# A nanobody against a Bacillota N-acetylmuramoyl-L-alanine amidase

The surface covered by the nanobody was made largely of loops, with helices and strands contributing several aromatic side chains. It offered exposed backbone for hydrogen bonding alongside a mixture of polar and nonpolar groups. This surface belonged to an N-acetylmuramoyl-L-alanine amidase from Bacillota, a member of an enzyme class that cleaves bacterial peptidoglycan.

The target sequence, possibly a single domain of the enzyme: MNATTVRHLPFHEQTRVLVSCEGEGIDVTIQTKYMTGNDCFQAGRTIVPKGIMIHSTATPGVMAADWFSRWNKSYKAGEMTRQVCVHAFVDDRSVWQYLPWNHRGWHAGGTANNTHIGIEICEPKGFRYDQNGRMTGYNPADHEVYFRMAWKRTVALAVKLCREFGLNETAIIDHTEGNRQGIASAHQDVMHWFARHGESVDSFRRDVRAELGKSVRLTVRKTPDAAPGKLFRVQAGAFSSEAKAKDQLRRLKEAGFDAFIQ

The starting nanobody (VHH): EVQLVESGGGLVQAGGSLRLSCAASGFTVRTSNMYWYRQAPGKQRVVVASILSSGTIHYSNSVKGRFTISRDNAKNTVYLQMNSLKPEDTAVYYCARIKFYGLYEQVHWGQGTQVTVSS

A model of the two together, with the target as the first chain:
């Protein structure tokens, strides 16, 4: 709440009450375990994220947590086949973060490594890739639940990162789009898989945009007037931008309120 | 049918040299990602050298400066020149071709050739 609004309510009659609207925010739990044995991590280069590149693993049945033991190894020591590391893997149940978000990753095969956070979406078991890179034995109906859960979790992660780094859905591309822009190597992901479930990178961006449009709640509590065992909350604002919410939080604290963002 | 046949292994004294060959058929070496691995007794198979389709070459730290990977595109053959050999280099050496699709790895192995370095 800005200071002008605060001046309208006498302290003795009423704690300041701000009208609130509850947003339908997506929360995502992230398991963090940095790949300290990986040469990319040890290189220690930083970036200012300008975008997000989504990938799919093309490795059926290897889930997000499984990648730690596969890639927490040194290419320079001959323990891995190539120089790779991504920021996060996502499956139907988890998000595993393997690099700090502002660490330069080795995921794009091009200059997008300097600008984009790399997210790998894990693929379910029960099919394989043929010698031409085509999905063989993949029946979308058998995998719809997995796909929808991994999709929602990936959207939630992308929304969190967009808010953290001041990005929006237009900063999200897949590997193929990165290649067409001249900033990534040639790969077919993610459209070869998304299309099997009637989705696209465009529909992914639309879902991210919809979630970004939901409010970040700014809440003020009247303490110590809160009754034991019951907490009454007064929402002091709702913002589509975390940066704007943080600005208002600063103003509220400067005005002497105990406030926080939810 | 993809085949890889290694040759050139044998017994050599420490400080000696060997040249391994990997004759390939069923694919073109020039446009492939080619690797030399080794497996010491009781240990996991590890990469010692690679030459990628781009021409990029990499050596593991344990062999850098002593081993040289090369290819002869006319013979469709990959070589590993091993100099200044040490007893620690004793292993079965494998040639491999690896094809990548995203994170998917399609690996074709040779049968291996034994290298024994005596002290």
């Amino acid at each position: 709440m800005n200071a002008t609004t605060v001046r309208h309510l006498p302290f003795h009659e009423q704690t300041r009450v701000l009208v609130s609207c509850e947003g339908e925010g997506i929360d995502v739990t992230i398991q963090t375990k940095y790949m300290t044995g990986n040469d990319c991590f040890q290189a220690g280069r930083t970036i200012v994220p300008k975008g997000i590149m989504i990938h799919s693993t093309a490795t059926p049945g290897v889930m997000a947590a499984d990648w730690f033991s596969r890639w927490n190894k040194s290419y320079k020591a001959g323990e891995m086949t190539r120089q790779v590391c991504v920021h996060a893997f996502v499956d139907d149940r988890s998000v595993w973060q393997y690099l700090p978000w502002n660490h330069r990753g080795w995921h794009a095969g091009g200059t997008a490594n300097n600008t984009h956070i790399g997210i790998e979406i894990c693929e379910p078991k029960g099919f394989r890739y043929d010698q031409n890179g085509r999905m063989t034995g993949y029946n979308p109906a058998d995998h719809e639940v997995y796909f929808r859960m991994a999709w929602k979790r990936t959207v939630a992660l992308a929304v969190k990162l967009c808010r953290e780094f001041g990005l929006n859905e237009t900063a999200i591309i897949d590997h193929t789009e990165g290649n067409r822009q001249g900033i990534a190597s040639a790969h077919q992901d993610v459209m070869h898989w998304f299309a099997r479930h009637g989705e696209s990178v465009d529909s992914f961006r639309r879902d991210v945009r919809a979630e970004l449009g939901k409010s970040v709640r700014l809440t003020v509590r009247k303490t110590p007037d809160a009754a034991p065992g019951k907490l009454f909350r007064v929402q002091a604002g709702a913002f589509s931008s975390e940066a704007k919410a943080k600005d208002q939080l600063r103003r509220l604290k400067e005005a002497g309120f105990d406030a926080f963002i939810q | 049918e993809v085949q890889l046949v290694e040759s050139g292994g044998g017994l050599v004294q420490a400080g000696g040299s060997l040249r391994l060959s990997c004759a390939a058929s069923g694919f073109t070496v020039r446009t492939s990602n080619m690797y030399w691995y080794r497996q010491a007794p009781g240990k996991q198979r590890v990469v010692v050298a690679s030459i990628l389709s781009s021409g990029t070459i990499h050596y593991s730290n344990s062999v850098k400066g002593r081993f040289t990977i090369s290819r002869d595109n006319a013979k469709n053959t990959v070589y590993l020149q091993m100099n200044s050999l040490k007893p620690e280099d004793t292993a079965v050496y494998y040639c491999a071709r690896i094809k990548f699709y995203g994170l998917y790895e399609q690996v074709h192995w040779g049968q291996g050739t034994q290298v024994t370095v005596s002290s």

All structures and binding changes described here were predicted by computation, and none was observed in an experiment. Residues were numbered sequentially along each chain, without an antibody numbering scheme. Each round made one replacement in the incumbent, the best design up to that point, and was judged against it.

## CDR2 and the CDR3 glycine

Round 1 evaluated H58Y, in CDR2, and this binder was predicted to bind far more weakly than the starting design. The histidine had rested against the target's helical residues Y75 and K76, whereas the tyrosine variant could not be placed reliably on the target. A longer, rigid ring may have been difficult to fit beside that helix. H58 was retained.

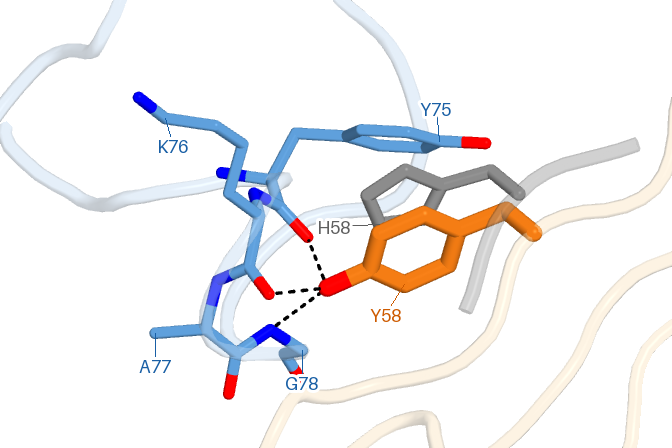
H58Y beside target residues Y75, K76, A77 and G78, with the old side chain in gray, the new one in orange and the target's residues in blue. The close-ups each come from a single predicted structure, whose polar contacts are dashed; the text follows the consensus of the predictions, so the two can differ.

With G102D in round 2, the binder was expected to bind the target less avidly. The backbone of this CDR3 glycine had formed a hydrogen bond to the target's R82, and no dependable pose emerged with aspartate. A nearby arginine was evidently no guarantee that an acid would help, perhaps because the loop needed the compactness or backbone freedom of glycine. The replacement was dropped.

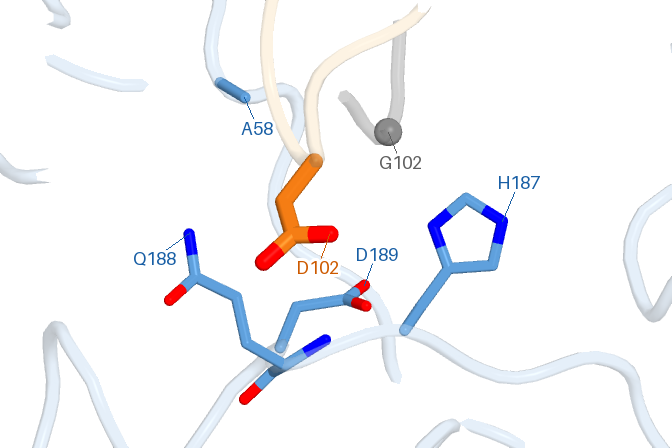
G102D laid onto the earlier design's pose, with target residues A58, H187, Q188 and D189.

In round 3, the binder bearing H58R was modelled as engaging the target about as tightly as the incumbent did. Arginine preserved the packing against the target's Y75 but lost that against K76, suggesting that the latter mattered little. Its flexible chain could presumably adapt to the helix in a way that tyrosine could not. With nothing gained, the starting design remained the incumbent.

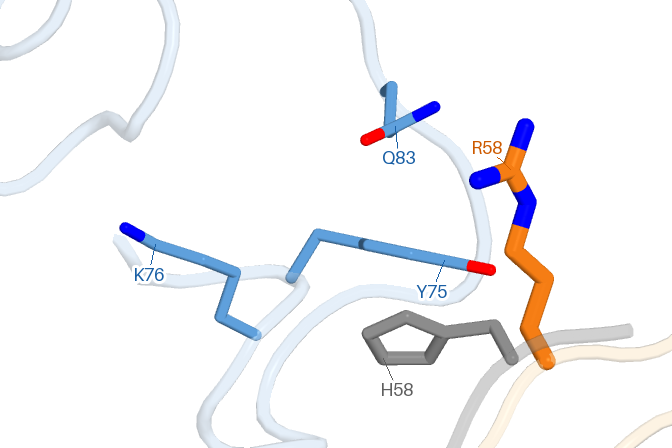
H58R with target residues Y75, K76 and Q83.

## The CDR3 tyrosines

Round 4 evaluated Y104W, and predicted binding was much weaker than the incumbent's. The tyrosine had only grazed the target's T57, A58, T59 and R82, and the tryptophan variant had no well-defined placement. Light contact need not mean spare room, and the broader indole may have crowded these loops. The variant was set aside.

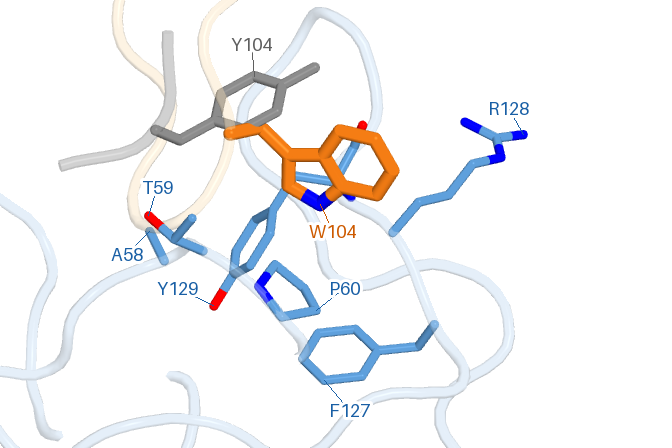
Y104W superimposed on the earlier design's pose, with target residues A58, T59, P60, F127, R128 and Y129.

With Y101N in round 5, the binder was computed to bind far less avidly. The tyrosine had lain along the target loop formed by Q131, N132 and G133, making a hydrogen bond to the backbone of Q131. Asparagine can also form hydrogen bonds, yet it yielded no trustworthy pose and was not kept. The likely loss was the broad face of the ring, which a short amide could not supply.

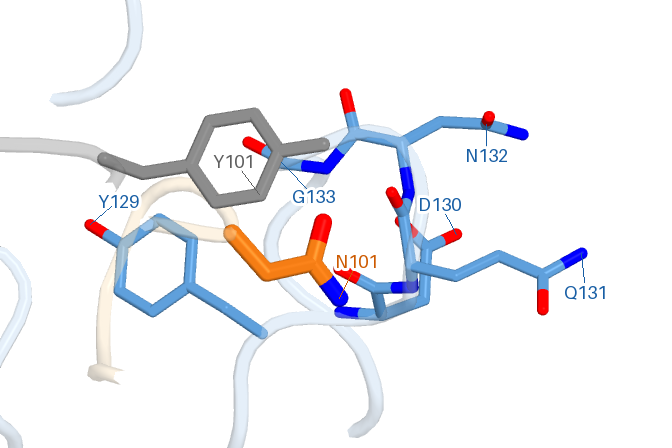
Y101N laid onto the earlier design's pose, beside the target segment from Y129 to G133.

In round 6, the binder bearing Y101F was predicted to engage the target more tightly than the incumbent did. Phenylalanine stayed against the target's Q131 and G133, although the hydrogen bond to Q131 and the contact with N132 were absent from this model. Taken with the asparagine result, this implied that the ring was the useful part of tyrosine. A hydroxyl must shed water to enter an interface, and its hydrogen bond may not have repaid that cost. The Y101F design became the incumbent.

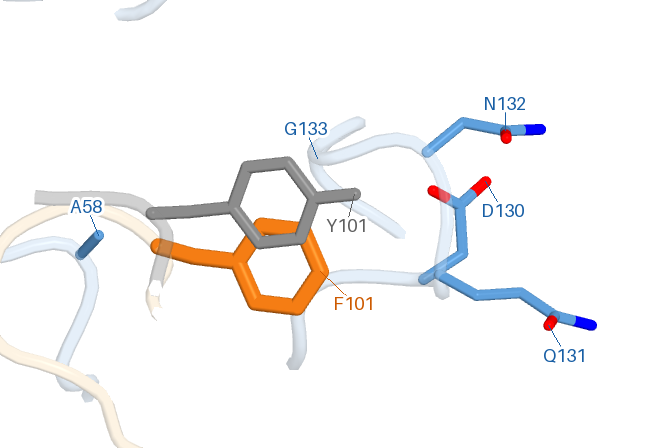
Y101F with target residues A58, D130, Q131, N132 and G133.

## The middle of CDR3

Round 7 evaluated G102A on the Y101F background, and the binder was predicted to bind far more weakly. The backbone hydrogen bond to the target's R82 survived, so the contacts did not explain the loss, or why it exceeded the earlier one with aspartate. Since both replacements were unfavorable, a reasonable inference was that even a small side chain crowded the site or strained the loop. Glycine stayed.

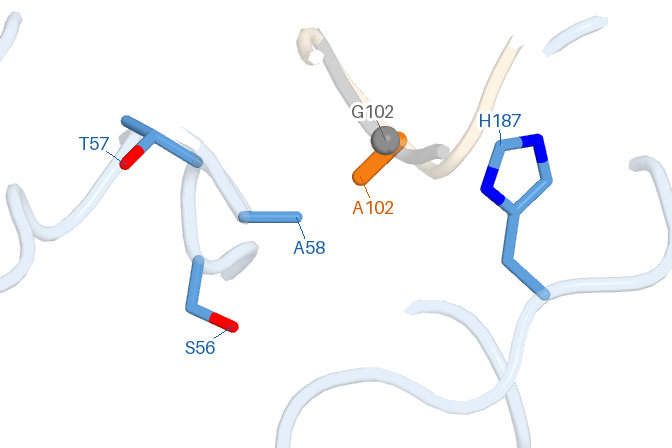
G102A with target residues S56, T57, A58 and H187.

With L103A in round 8, the binder was expected to hold the target much less avidly. The leucine had nestled among the target's T57, W67, W71, F89 and E120, while its backbone made hydrogen bonds to the backbone of T57 and to R82. The alanine variant could not be positioned with confidence and was discarded. A methyl group probably fell short of the aromatic cluster that leucine's branched hydrocarbon had reached.

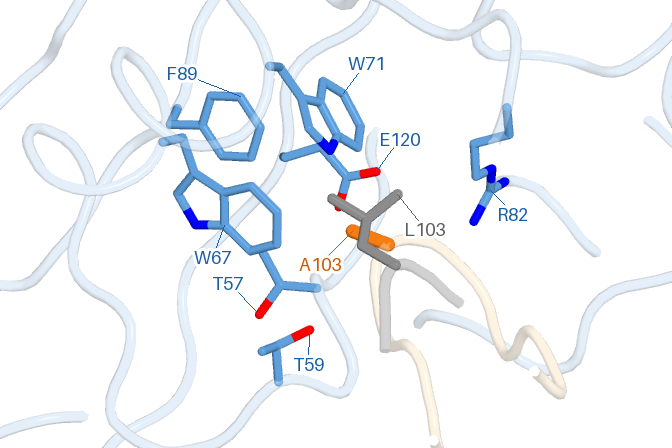
L103A among target residues T57, T59, W67, W71, R82, F89 and E120.

In round 9, the binder bearing K99H engaged the target far less tightly than the incumbent, according to the prediction. The lysine had made a hydrogen bond to the backbone of the target's Q131, and histidine left the binding geometry unresolved. Shorter, stiffer and usually uncharged, histidine may have been unable to reproduce that interaction. K99 was kept.

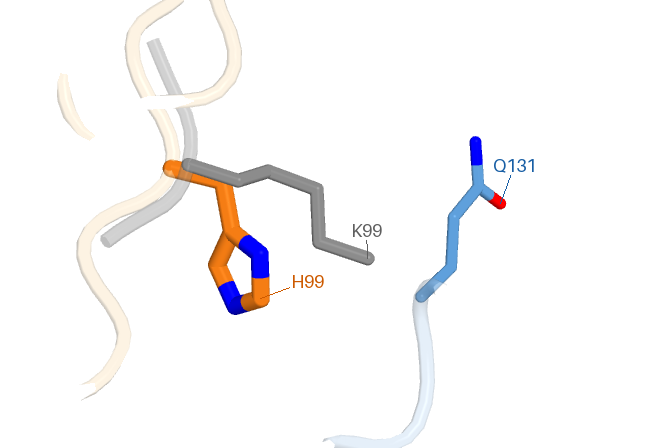
K99H beside target residue Q131.

Round 10 evaluated Y104L, and this binder was computed to bind more strongly than the incumbent. In the Y101F design, the backbone of the binder's Y104 had formed a hydrogen bond to the target's T59. Leucine preserved that bond and added packing against the target's A58 and Y129. Nearby, the binder's Q106 gained a hydrogen bond to the backbone of the target's D130.

A compact aliphatic group apparently suited this space better than either tyrosine or tryptophan, and it may have let the neighboring stretch of CDR3 settle closer. The Y101F/Y104L design was carried forward as the incumbent.

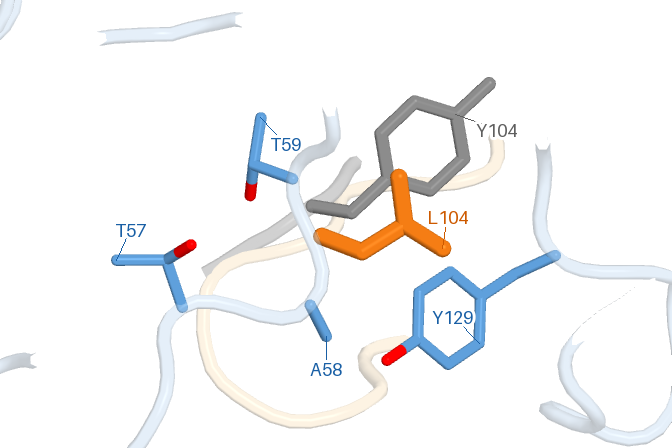
Y104L with target residues T57, A58, T59 and Y129.

With K99R in round 11, the binder was predicted to bind less avidly than the new incumbent. Arginine maintained the hydrogen bond to the backbone of the target's Q131 and also packed against that residue, so the contacts alone did not account for the decline. Its penalty was milder than histidine's, suggesting a preference for a long, positively charged donor, with the slimmer lysine fitting best. The incumbent was unchanged.

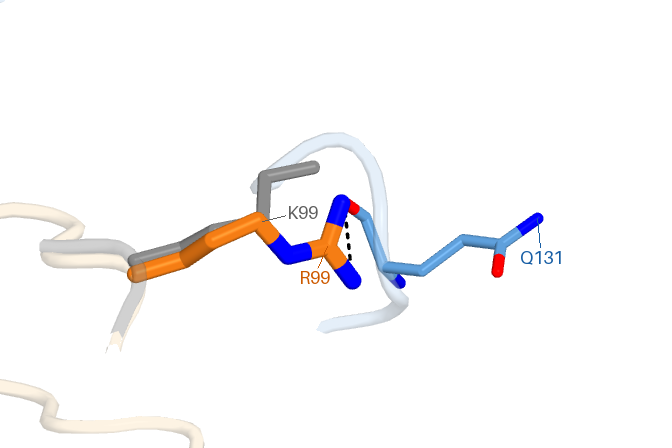
K99R beside target residue Q131.

## Around the target's T81 and R82

In round 12, the binder bearing I98Q was modelled as engaging the target much less tightly. The isoleucine, near the beginning of CDR3, had leaned on the target's T81, a residue also contacted by the binder's Y35 and E105. Glutamine gave no reliable arrangement of the complex and was rejected. It may have removed a nonpolar partner for the threonine methyl group while placing an amide where its hydrogen bonds went unsatisfied.

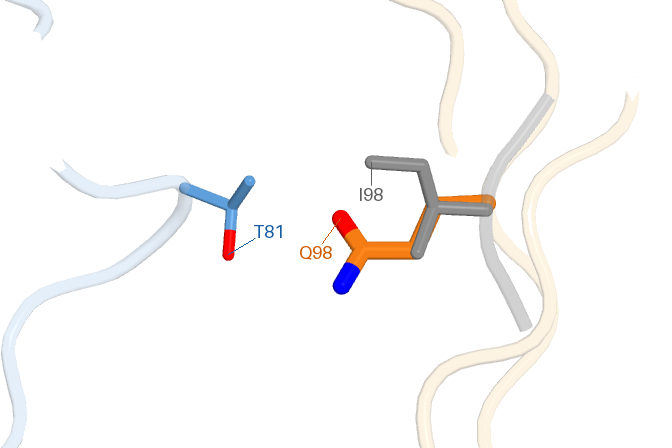
I98Q superimposed on the earlier design's pose, beside target residue T81.

Round 13 evaluated F100W, also in CDR3, and computed binding was far weaker than the incumbent's. The phenylalanine had lain against the target's R82, a pairing that can benefit from attraction between a cation and an aromatic face. Tryptophan is ordinarily a good partner for arginine, but this variant had no convincing pose. Its larger ring system may not have fitted, and F100 was retained.

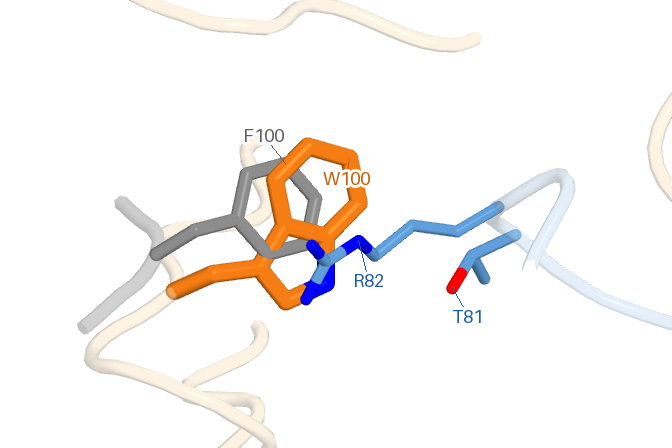
F100W with target residues T81 and R82.

With F100E in round 14, the binder was expected to bind far less avidly. Glutamate could in principle have exchanged the ring's packing against the target's R82 for a salt bridge, but the model settled on no dependable complex. Together with the tryptophan result, this suggested that the site favored a ring of modest size and that opposite charge was no substitute. The incumbent stood.

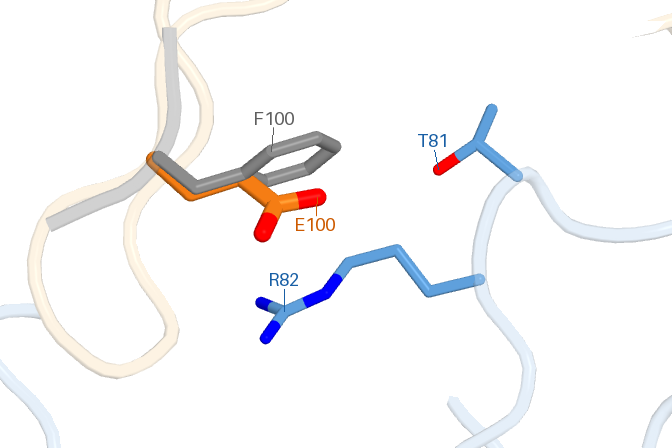
F100E with target residues T81 and R82.

In round 15, the binder bearing L103T was predicted to engage the target far less tightly than the incumbent did. Leucine had combined backbone hydrogen bonds to the target's T57 and R82 with packing that included W67, W71 and F89, whereas the threonine variant's placement was uncertain. Like alanine, threonine was probably too short for the aromatic cluster, and its hydroxyl would have been a poor match for those rings. It was not adopted.

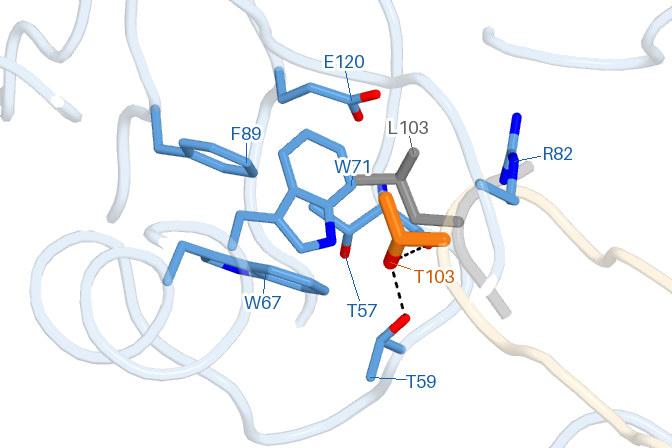
L103T among target residues T57, T59, W67, W71, R82, F89 and E120.

## The interface as a whole

The best design of the series was Y101F/Y104L. Its predicted binding was far stronger than that of the starting nanobody, and its interface was modelled with moderate confidence.

Its sequence: EVQLVESGGGLVQAGGSLRLSCAASGFTVRTSNMYWYRQAPGKQRVVVASILSSGTIHYSNSVKGRFTISRDNAKNTVYLQMNSLKPEDTAVYYCARIKFFGLLEQVHWGQGTQVTVSS

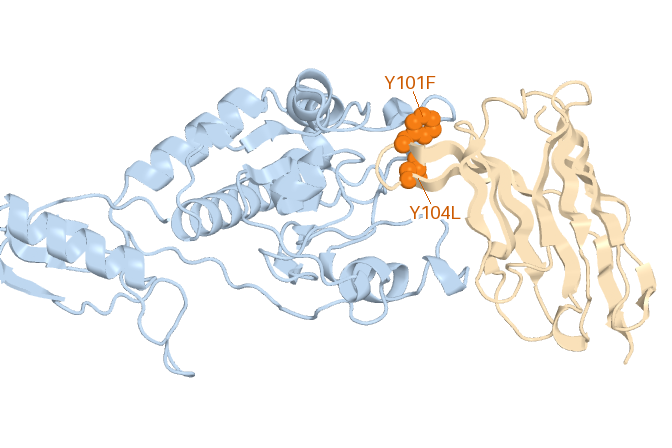
The whole final complex, with the target in pale blue, the binder in pale orange and the side chains changed by Y101F/Y104L as orange spheres.

The predictions favored a binder whose CDR3 carried most of the interface through closely fitted nonpolar side chains. These were leucine at 103 for the target's W67, W71 and F89, isoleucine at 98 for T81, and phenylalanine at 100 for R82. They also favored a ring without a hydroxyl at 101, along the target's Q131 to G133, and a compact aliphatic group at 104, against A58 and Y129. Glycine was preferred at binder position 102 and lysine at 99, while position 58 in CDR2 accepted histidine or arginine.

Hydrogen bonds from positions that were never varied completed the modelled interface. The binder's Y35 and E105 bonded to the target's T81, its framework residues V47 and N61 to the backbones of G78 and K76 respectively, and its Q106 to the backbones of Y129 and D130.

The changes to avoid in the binder, on these predictions, were larger rings at 58, 100 or 104, polar substitutes at 98, 100 or 101, a shorter residue at 103, histidine or arginine at 99, and an added side chain at 102.